The binder covers a mostly helical face of a DUF4844 domain-containing protein from Pseudoalteromonas, where hydrophobic patches lie among polar and charged side chains. It is a nanobody, with binding loops CDR1, CDR2 and CDR3, and residues are numbered sequentially along each chain rather than by an antibody scheme. Nothing here is measured: all structures and effects on binding are computed.

Target sequence: MYDPLEDIIDQKLDVSDETVRSLISLSKGDLFSDLPGEIPGEKEMLIEHFQTVIDAIIQGIVANPSKLWVFTIIQTALIEIDGEDTETKEHFGDHIEMIMDVLSIESSDGLLGHYL

Starting nanobody: QVQLVETGGGLVQPGGSLRLSCAASGFPFENYAMGWARQVPGKGLEWVSYIRISDTKHYQDSVKGRFTISRDNAKSTVYLQMNSLKPEDTAVYYCATGVGALRALGIPTSWGQGTQVTVSS

The two are predicted to dock like this:
Amino acid sequence: MYDPLEDIIDQKLDVSDETVRSLISLSKGDLFSDLPGEIPGEKEMLIEHFQTVIDAIIQGIVANPSKLWVFTIIQTALIEIDGEDTETKEHFGDHIEMIMDVLSIESSDGLLGHYL
Amino acid sequence: QVQLVETGGGLVQPGGSLRLSCAASGFPFENYAMGWARQVPGKGLEWVSYIRISDTKHYQDSVKGRFTISRDNAKSTVYLQMNSLKPEDTAVYYCATGVGALRALGIPTSWGQGTQVTVSS
């Protein structure tokens, strides 16, 4: 019944060529390198969800320079990892915050807190 | 205008190989995940493989180990190397932008015209 997207305060994002290049660089980075690696397949699963999110953002952000739109995309991955343990969720959240930093988004308005 | 042009299809014996190419224009190719789908007679459209912006590659289970996707951003081209071909691989193969999970997120997809691959004795 409750959808935390309803609490998002939308913000027009300042999207430049440098913004897109920074997102691409992030997508090519050594993702989840600080994850302990004790659970087989966990790192790969997190990379998969993160790459789906960031690919969609890279392809669509120029046409959709909106905080709400970005979190609509991010929420799809948060739902998929909702059943994971706390440490796994914290690592995923840390990487989502890297996207937020590139986009100059300071707060998820409770969205990340709801799932993570 | 977005344009995707597939080449490299044809008739091949079972066990043979083909290499498909997709020349892209009209968009910043390096910012897009790219992929291949196929229209198998009687089965509808199914995805085959896609390559992410990061160069991470994904394959349908039935083609893993036989097919290899790659991209050349300098030439704005995506490739599908198809080895150990089987009659079941007979289909029209389409190049696409945003294949896979991106379509489910509402990211627009552009398609090529397709190239026929026929695997038969």

Each candidate makes its swaps in the working design, the best nanobody so far, and is compared with it.

What is the expected effect of Y32K with S54T? Predicted binding falls sharply. The binder's Tyr32 in CDR1 rests against target Gln59, while its Ser54 in CDR2 touches target Lys28 and hydrogen-bonds to Gln51. The candidate has no reliable pose, so its new contacts are unknown. Threonine keeps the hydroxyl, but lysine may be a poor substitute for a flat ring.

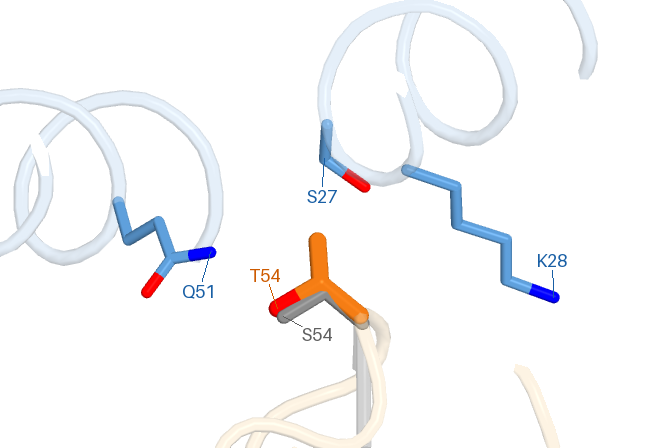
S54T is overlaid on the earlier pose near target Ser27, Lys28 and Gln51, with the old side chain gray, the new one orange and the target's residues blue. These views use one predicted model apiece and draw its polar contacts as dashes; the text counts only contacts that most of the models share.

Would Y32R with I53V be a gain or a loss? A large predicted loss. Besides removing the ring beside target Gln59, the candidate shortens binder Ile53, which nestles among target Ile24, Asp55 and Ile58. Valine may underfill that spot, but the model finds no convincing placement to show it.

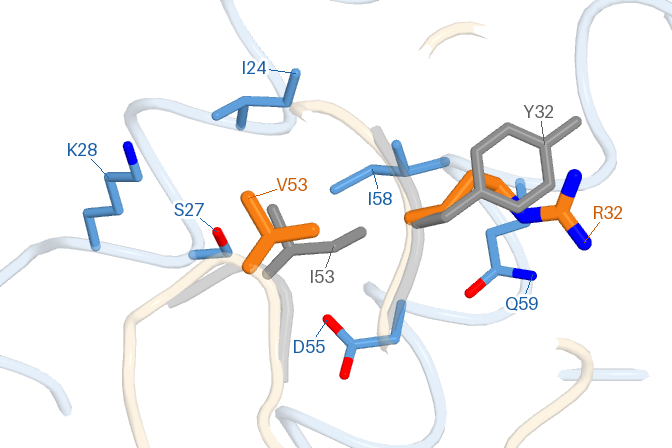
I53V and Y32R are overlaid on the earlier pose near target Ile24, Asp55, Ile58 and Gln59.

Could Y50W, G98I and L102N weaken the interaction? Yes, the model predicts a much weaker one and cannot settle on a pose. Binder Tyr50 and Gly98 only graze target Glu48 and Gln59, respectively, whereas Leu102 in CDR3 lies against target Asp55 and Ala56. Extra bulk at the first two positions could crowd the loops, and polar asparagine may cover the alanine less well.

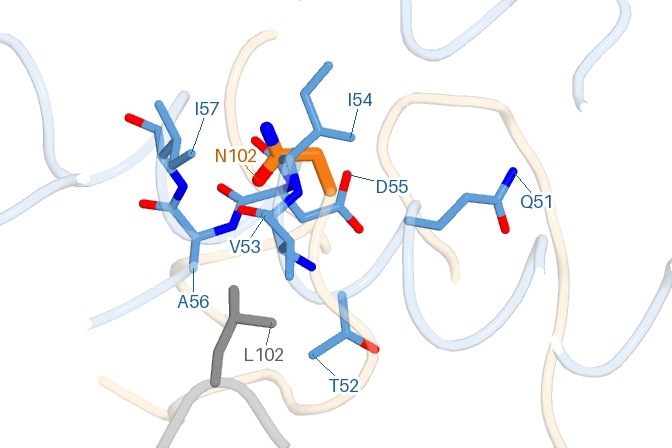
L102N is overlaid on the earlier pose near target Thr52, Asp55 and Ala56.

How should A33V with L105F rank against the working design? Above it in predicted binding. Binder Val33 keeps alanine's backbone hydrogen bond to target Gln59 and adds packing against Asp55. In CDR3, Phe105 keeps leucine's contacts with target Ile73 and Thr76 and also reaches Thr52, Val53 and Ala56. Elsewhere, binder Asn31 meets target Ile58, while binder Arg52 loses its hydrogen bond to the backbone of target Gln51. Fuller hydrophobic packing plausibly explains the gain, though neither swap is tested alone. Both are carried forward.

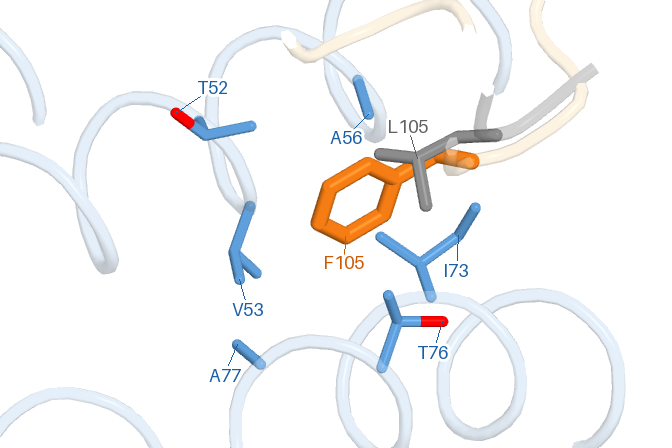
L105F is shown with target Thr52, Val53, Ala56, Ile73 and Thr76.

What do R52Y, G98N and A101P do to the strength of the complex? They are predicted to weaken it greatly, leaving no dependable pose. Binder Arg52 in CDR2 forms a salt bridge with target Asp55 and hydrogen bonds with Gln51 and Thr52, and tyrosine lacks the charge for that bridge. Replacing flexible Gly98 and putting proline at binder Ala101, which touches target Thr52, could also reshape CDR3.

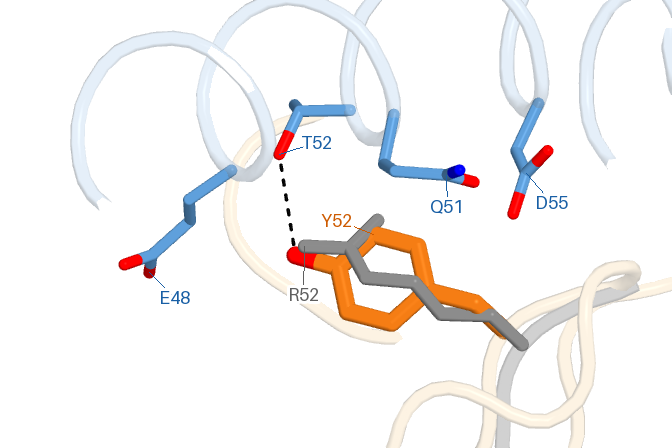
R52Y is shown with target Glu48, Gln51, Thr52 and Asp55.

How are Y32D, I53K and A101H expected to affect binding? They should diminish it severely. Charges replace the binder's ring on target Gln59 and its isoleucine beside target Ile24 and Ile58, while histidine adds bulk by target Thr52. No trustworthy pose emerges, but burying lysine against hydrophobic residues would likely be costly.

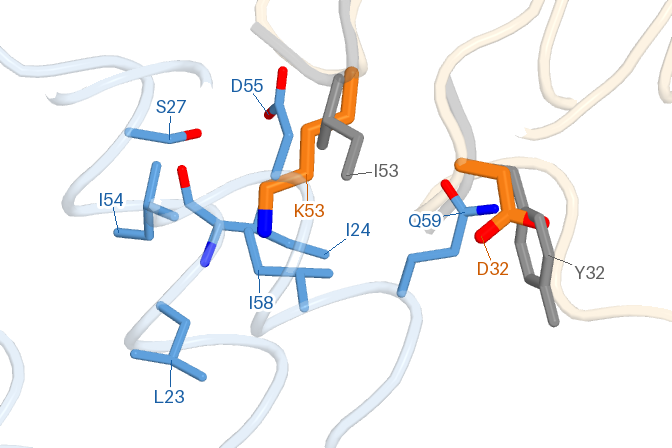
I53K and Y32D are overlaid on the earlier pose near target Ile24, Asp55, Ile58 and Gln59.

Are Y32V, L102Y and I107L a gain or a loss? A heavy loss, by the model's estimate. The binder's Tyr32, Leu102 and Ile107 together cover target Asp55, Ala56 and Gln59, with Ile107 on the latter two. The replacements can all pack too, yet the pose becomes uncertain, suggesting that shape matters as well as hydrophobicity.

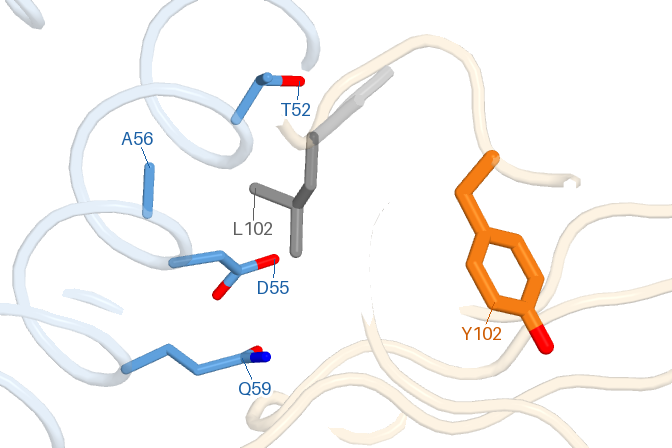
L102Y is overlaid on the earlier pose near target Thr52, Asp55, Ala56 and Gln59.

Could V33L, I53L and F105L loosen the complex? Yes, considerably, according to the prediction, which yields no firm pose. Binder position 105 returns to leucine, which earlier touched only target Ile73 and Thr76. Since the starting design tolerates that residue, the altered branching at binder positions 33 and 53, both against target Asp55, may contribute.

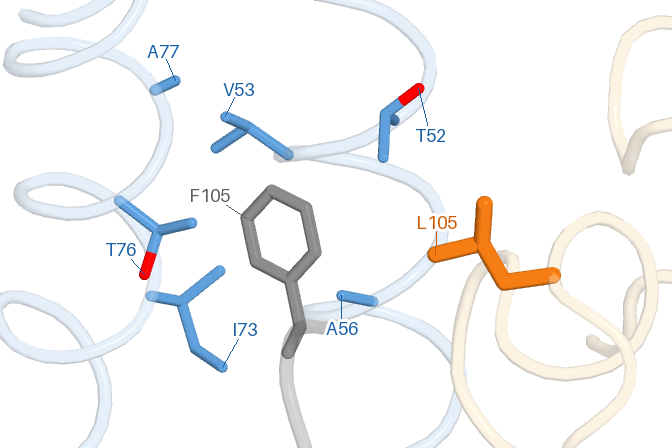
F105L is overlaid on the earlier pose near target Thr52, Val53, Ala56, Ile73 and Thr76.

Where should Y32H, T97P and F105D rank? Far below the working design in predicted binding. Binder His32 still rests on target Gln59, but Pro97 loses threonine's hydrogen bond to that residue. Asp105 makes no lasting contact where phenylalanine covered the patch around target Ile73, and binder Ile107 slips off target Ala56. The damage appears to center on CDR3, where a small charged side chain seems ill suited to hydrophobic packing.

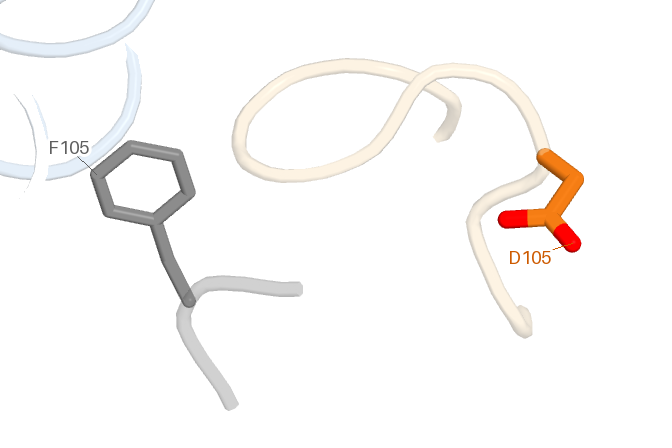
F105D is shown with the old binder laid onto the new pose and no target residue close enough to draw.

What do Y32S, V33L and G98N do to the complex? They leave it much weaker in the model, with no clear pose. All three binder positions adjoin target Gln59, through Tyr32's ring, Val33's backbone and a glancing touch from Gly98. Shrinking the first while enlarging the others may spoil the fit around that glutamine.

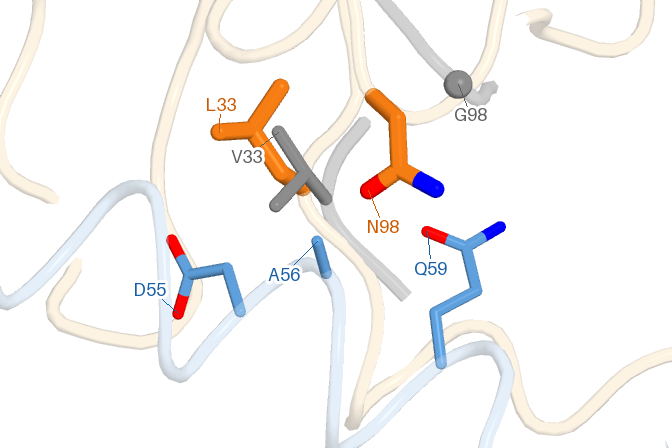
V33L and G98N are shown with target Asp55, Ala56 and Gln59.

What effect is expected from R52Q with A101H? A steep drop in predicted binding. Glutamine can hydrogen-bond, but it is shorter than binder Arg52 and cannot form its salt bridge with target Asp55. Histidine may also crowd target Thr52, and without a credible pose the two effects cannot be separated.

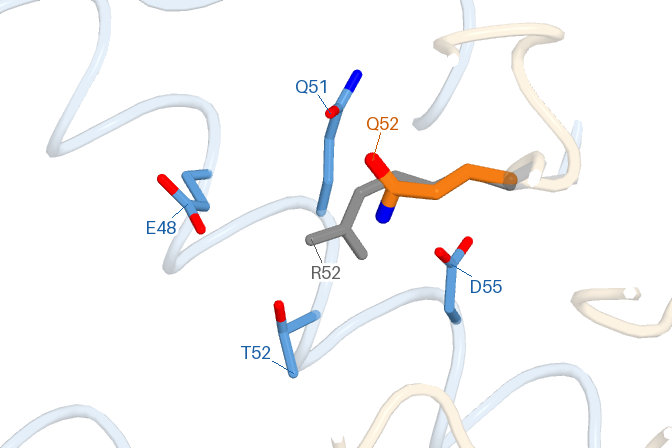
R52Q is overlaid on the earlier pose near target Glu48, Gln51, Thr52 and Asp55.

Would Y32T with I53T be a gain or a loss? A major computed loss, with the binder's position unresolved. Threonine offers target Gln59 less surface than tyrosine does. At binder position 53 it keeps isoleucine's branching but brings a hydroxyl toward target Ile24 and Ile58, probably an unfavorable exchange.

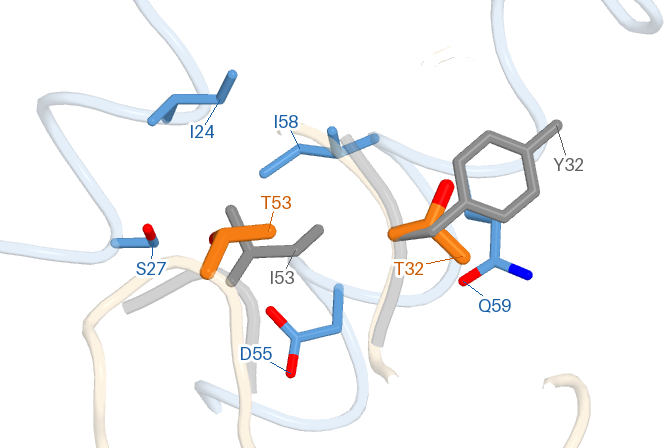
I53T and Y32T are overlaid on the earlier pose near target Ile24, Asp55, Ile58 and Gln59.

Could R52Q with L102K weaken the interaction? Yes, it is predicted to be far weaker, and no stable placement is found. The binder loses its salt bridge to target Asp55 and its leucine on Asp55 and Ala56. Lysine supplies a positive charge nearby, but apparently cannot make up for what is removed.

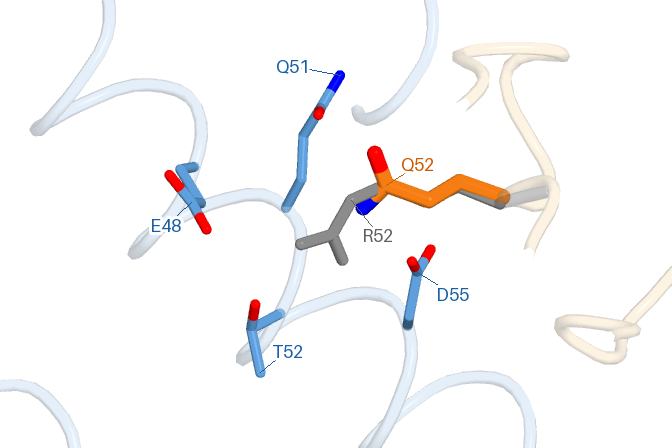
R52Q is overlaid on the earlier pose beside target Glu48, Gln51, Thr52 and Asp55.

How should V33N with R52G rank? Far beneath the working design in modelled binding, with no reliable pose. Glycine removes the whole binder side chain that engages target Gln51, Thr52 and Asp55. Asparagine could keep Val33's backbone bond to target Gln59, but may pack less well against Asp55.

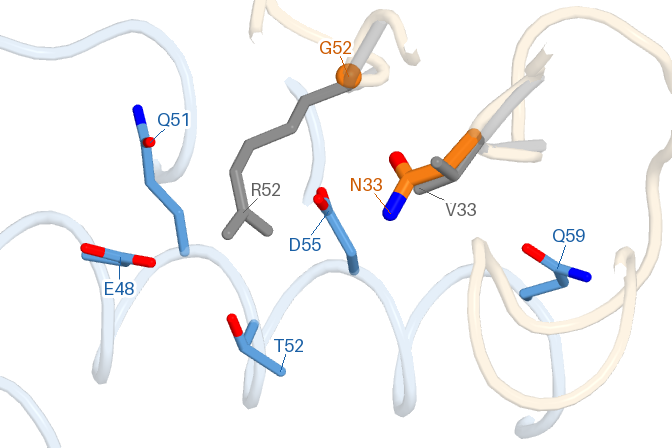
R52G and V33N are overlaid on the earlier pose near target Glu48, Gln51, Thr52, Asp55 and Gln59.

What do E30D, N31E and R103S do to the strength of the complex? They are predicted to strengthen it. In CDR1, Asp30 brushes target Ile24 as glutamate did, while Glu31 trades asparagine's contact with target Ile58 for packing on Val20 and Ile24, perhaps through its longer carbon chain. Binder position 103 makes no steady contact before or after, so contacts do not explain any part it plays.

Elsewhere, binder Arg52 gains a salt bridge to target Glu48 and recovers its bond to the Gln51 backbone. Binder Val33 now packs against target Gln59, while binder Phe105 leaves target Thr52 and Val53. The gain may reflect this broader resettling, and all three swaps are carried forward.

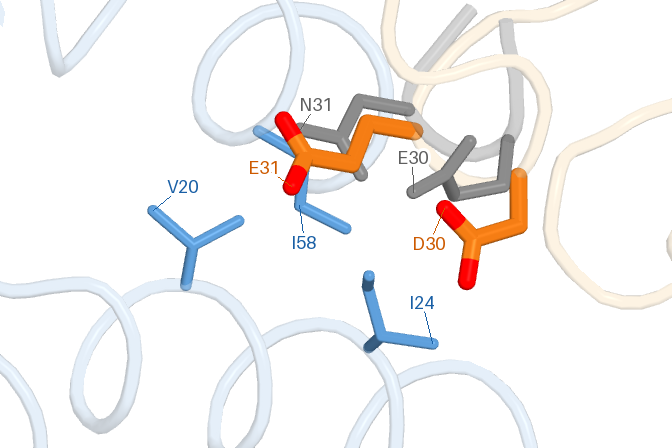
N31E and E30D are shown with target Val20, Ile24 and Ile58.

What is the expected effect of D30F, Y50R and R52Y? Binding should diminish greatly, and the pose is indeterminate. Binder Asp30 and Tyr50 only skim target Ile24 and Glu48, respectively, whereas Arg52 now bridges target Glu48 and Asp55. An arginine at position 50 seemingly cannot stand in for it in this combination.

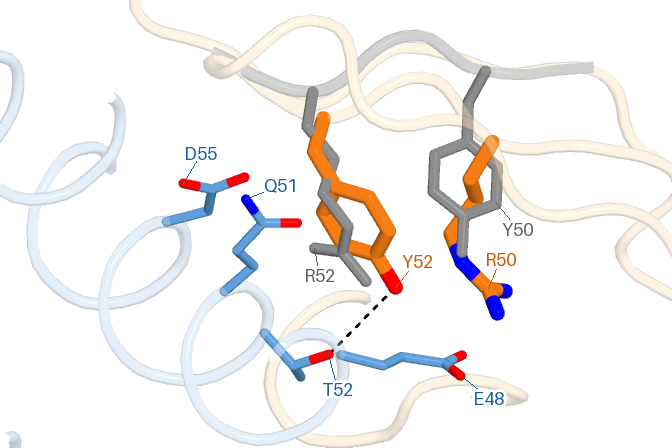
R52Y and Y50R are shown with target Glu48, Gln51, Thr52 and Asp55.

Is R52L with I107Y a gain or a loss? A large loss in predicted affinity, without a convincing pose. Leucine offers neither charge nor side-chain hydrogen bonds to target Glu48 and Asp55. Tyrosine may also be too bulky where binder Ile107 meets target Ala56 and Gln59.

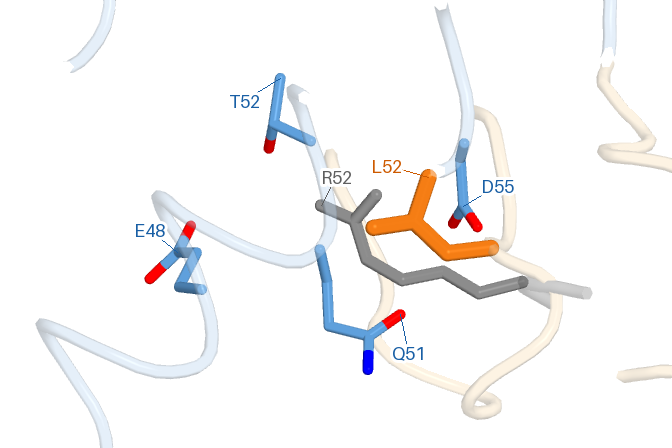
R52L is shown with target Glu48, Gln51, Thr52 and Asp55.

Could R52P with T56F weaken binding? Yes, the model expects a drastic weakening and cannot place the binder with confidence. Proline removes Arg52's salt bridges and may distort CDR2, while phenylalanine lacks the hydroxyl of binder Thr56, which hydrogen-bonds to target Gln51. Both strip polar partners from a polar patch.

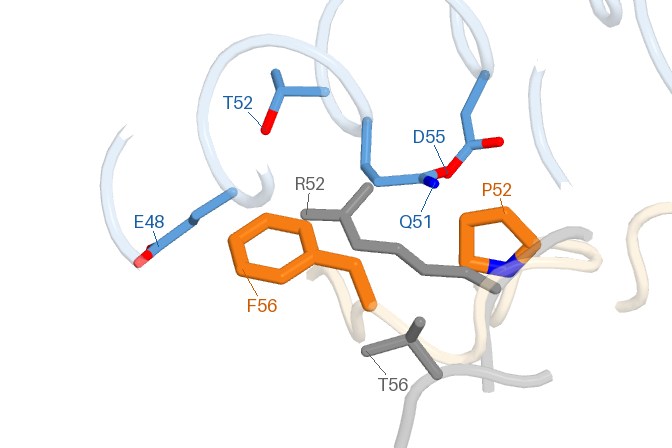
R52P and T56F are shown with target Glu48, Gln51, Thr52 and Asp55.

The best design overall carries E30D, N31E, A33V, R103S and L105F. Its predicted binding is far better than the starting nanobody's, and its interface is modelled with confidence.

Final nanobody: QVQLVETGGGLVQPGGSLRLSCAASGFPFDEYVMGWARQVPGKGLEWVSYIRISDTKHYQDSVKGRFTISRDNAKSTVYLQMNSLKPEDTAVYYCATGVGALSAFGIPTSWGQGTQVTVSS

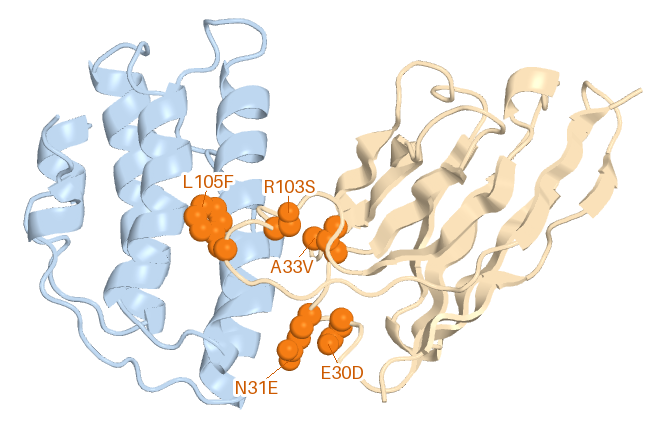
The whole final complex is shown with the target pale blue, the binder pale orange and side chains that differ from the start as orange spheres.

The predictions favor a binder that meets the target's polar patch with positive charge and hydrogen bonds. Binder Arg52 bridges target Glu48 and Asp55 and bonds to Gln51 and Thr52. Binder Ser54 and Thr56 also bond to target Gln51, and binder His58 to target Glu48.

Around that patch, they favor closely fitted packing. The target's Val20 and Ile24 take binder Glu31, and its Ile24 and Ile58 take the branched, hydrophobic Ile53. Target Gln59 is held by the binder's aromatic Tyr32 and compact Val33 and Ile107. Binder Phe105 lays a large hydrophobic ring on target Thr72, Ile73 and Thr76, and its backbone bonds to Trp69.

The predictions argue against replacing binder Arg52, Tyr32 or Ile53, enlarging Val33, Gly98 or Ala101, or putting an acidic residue at position 105. Because every candidate combines swaps, these cautions apply most firmly to the combinations tried, and none isolates the effect of a single residue.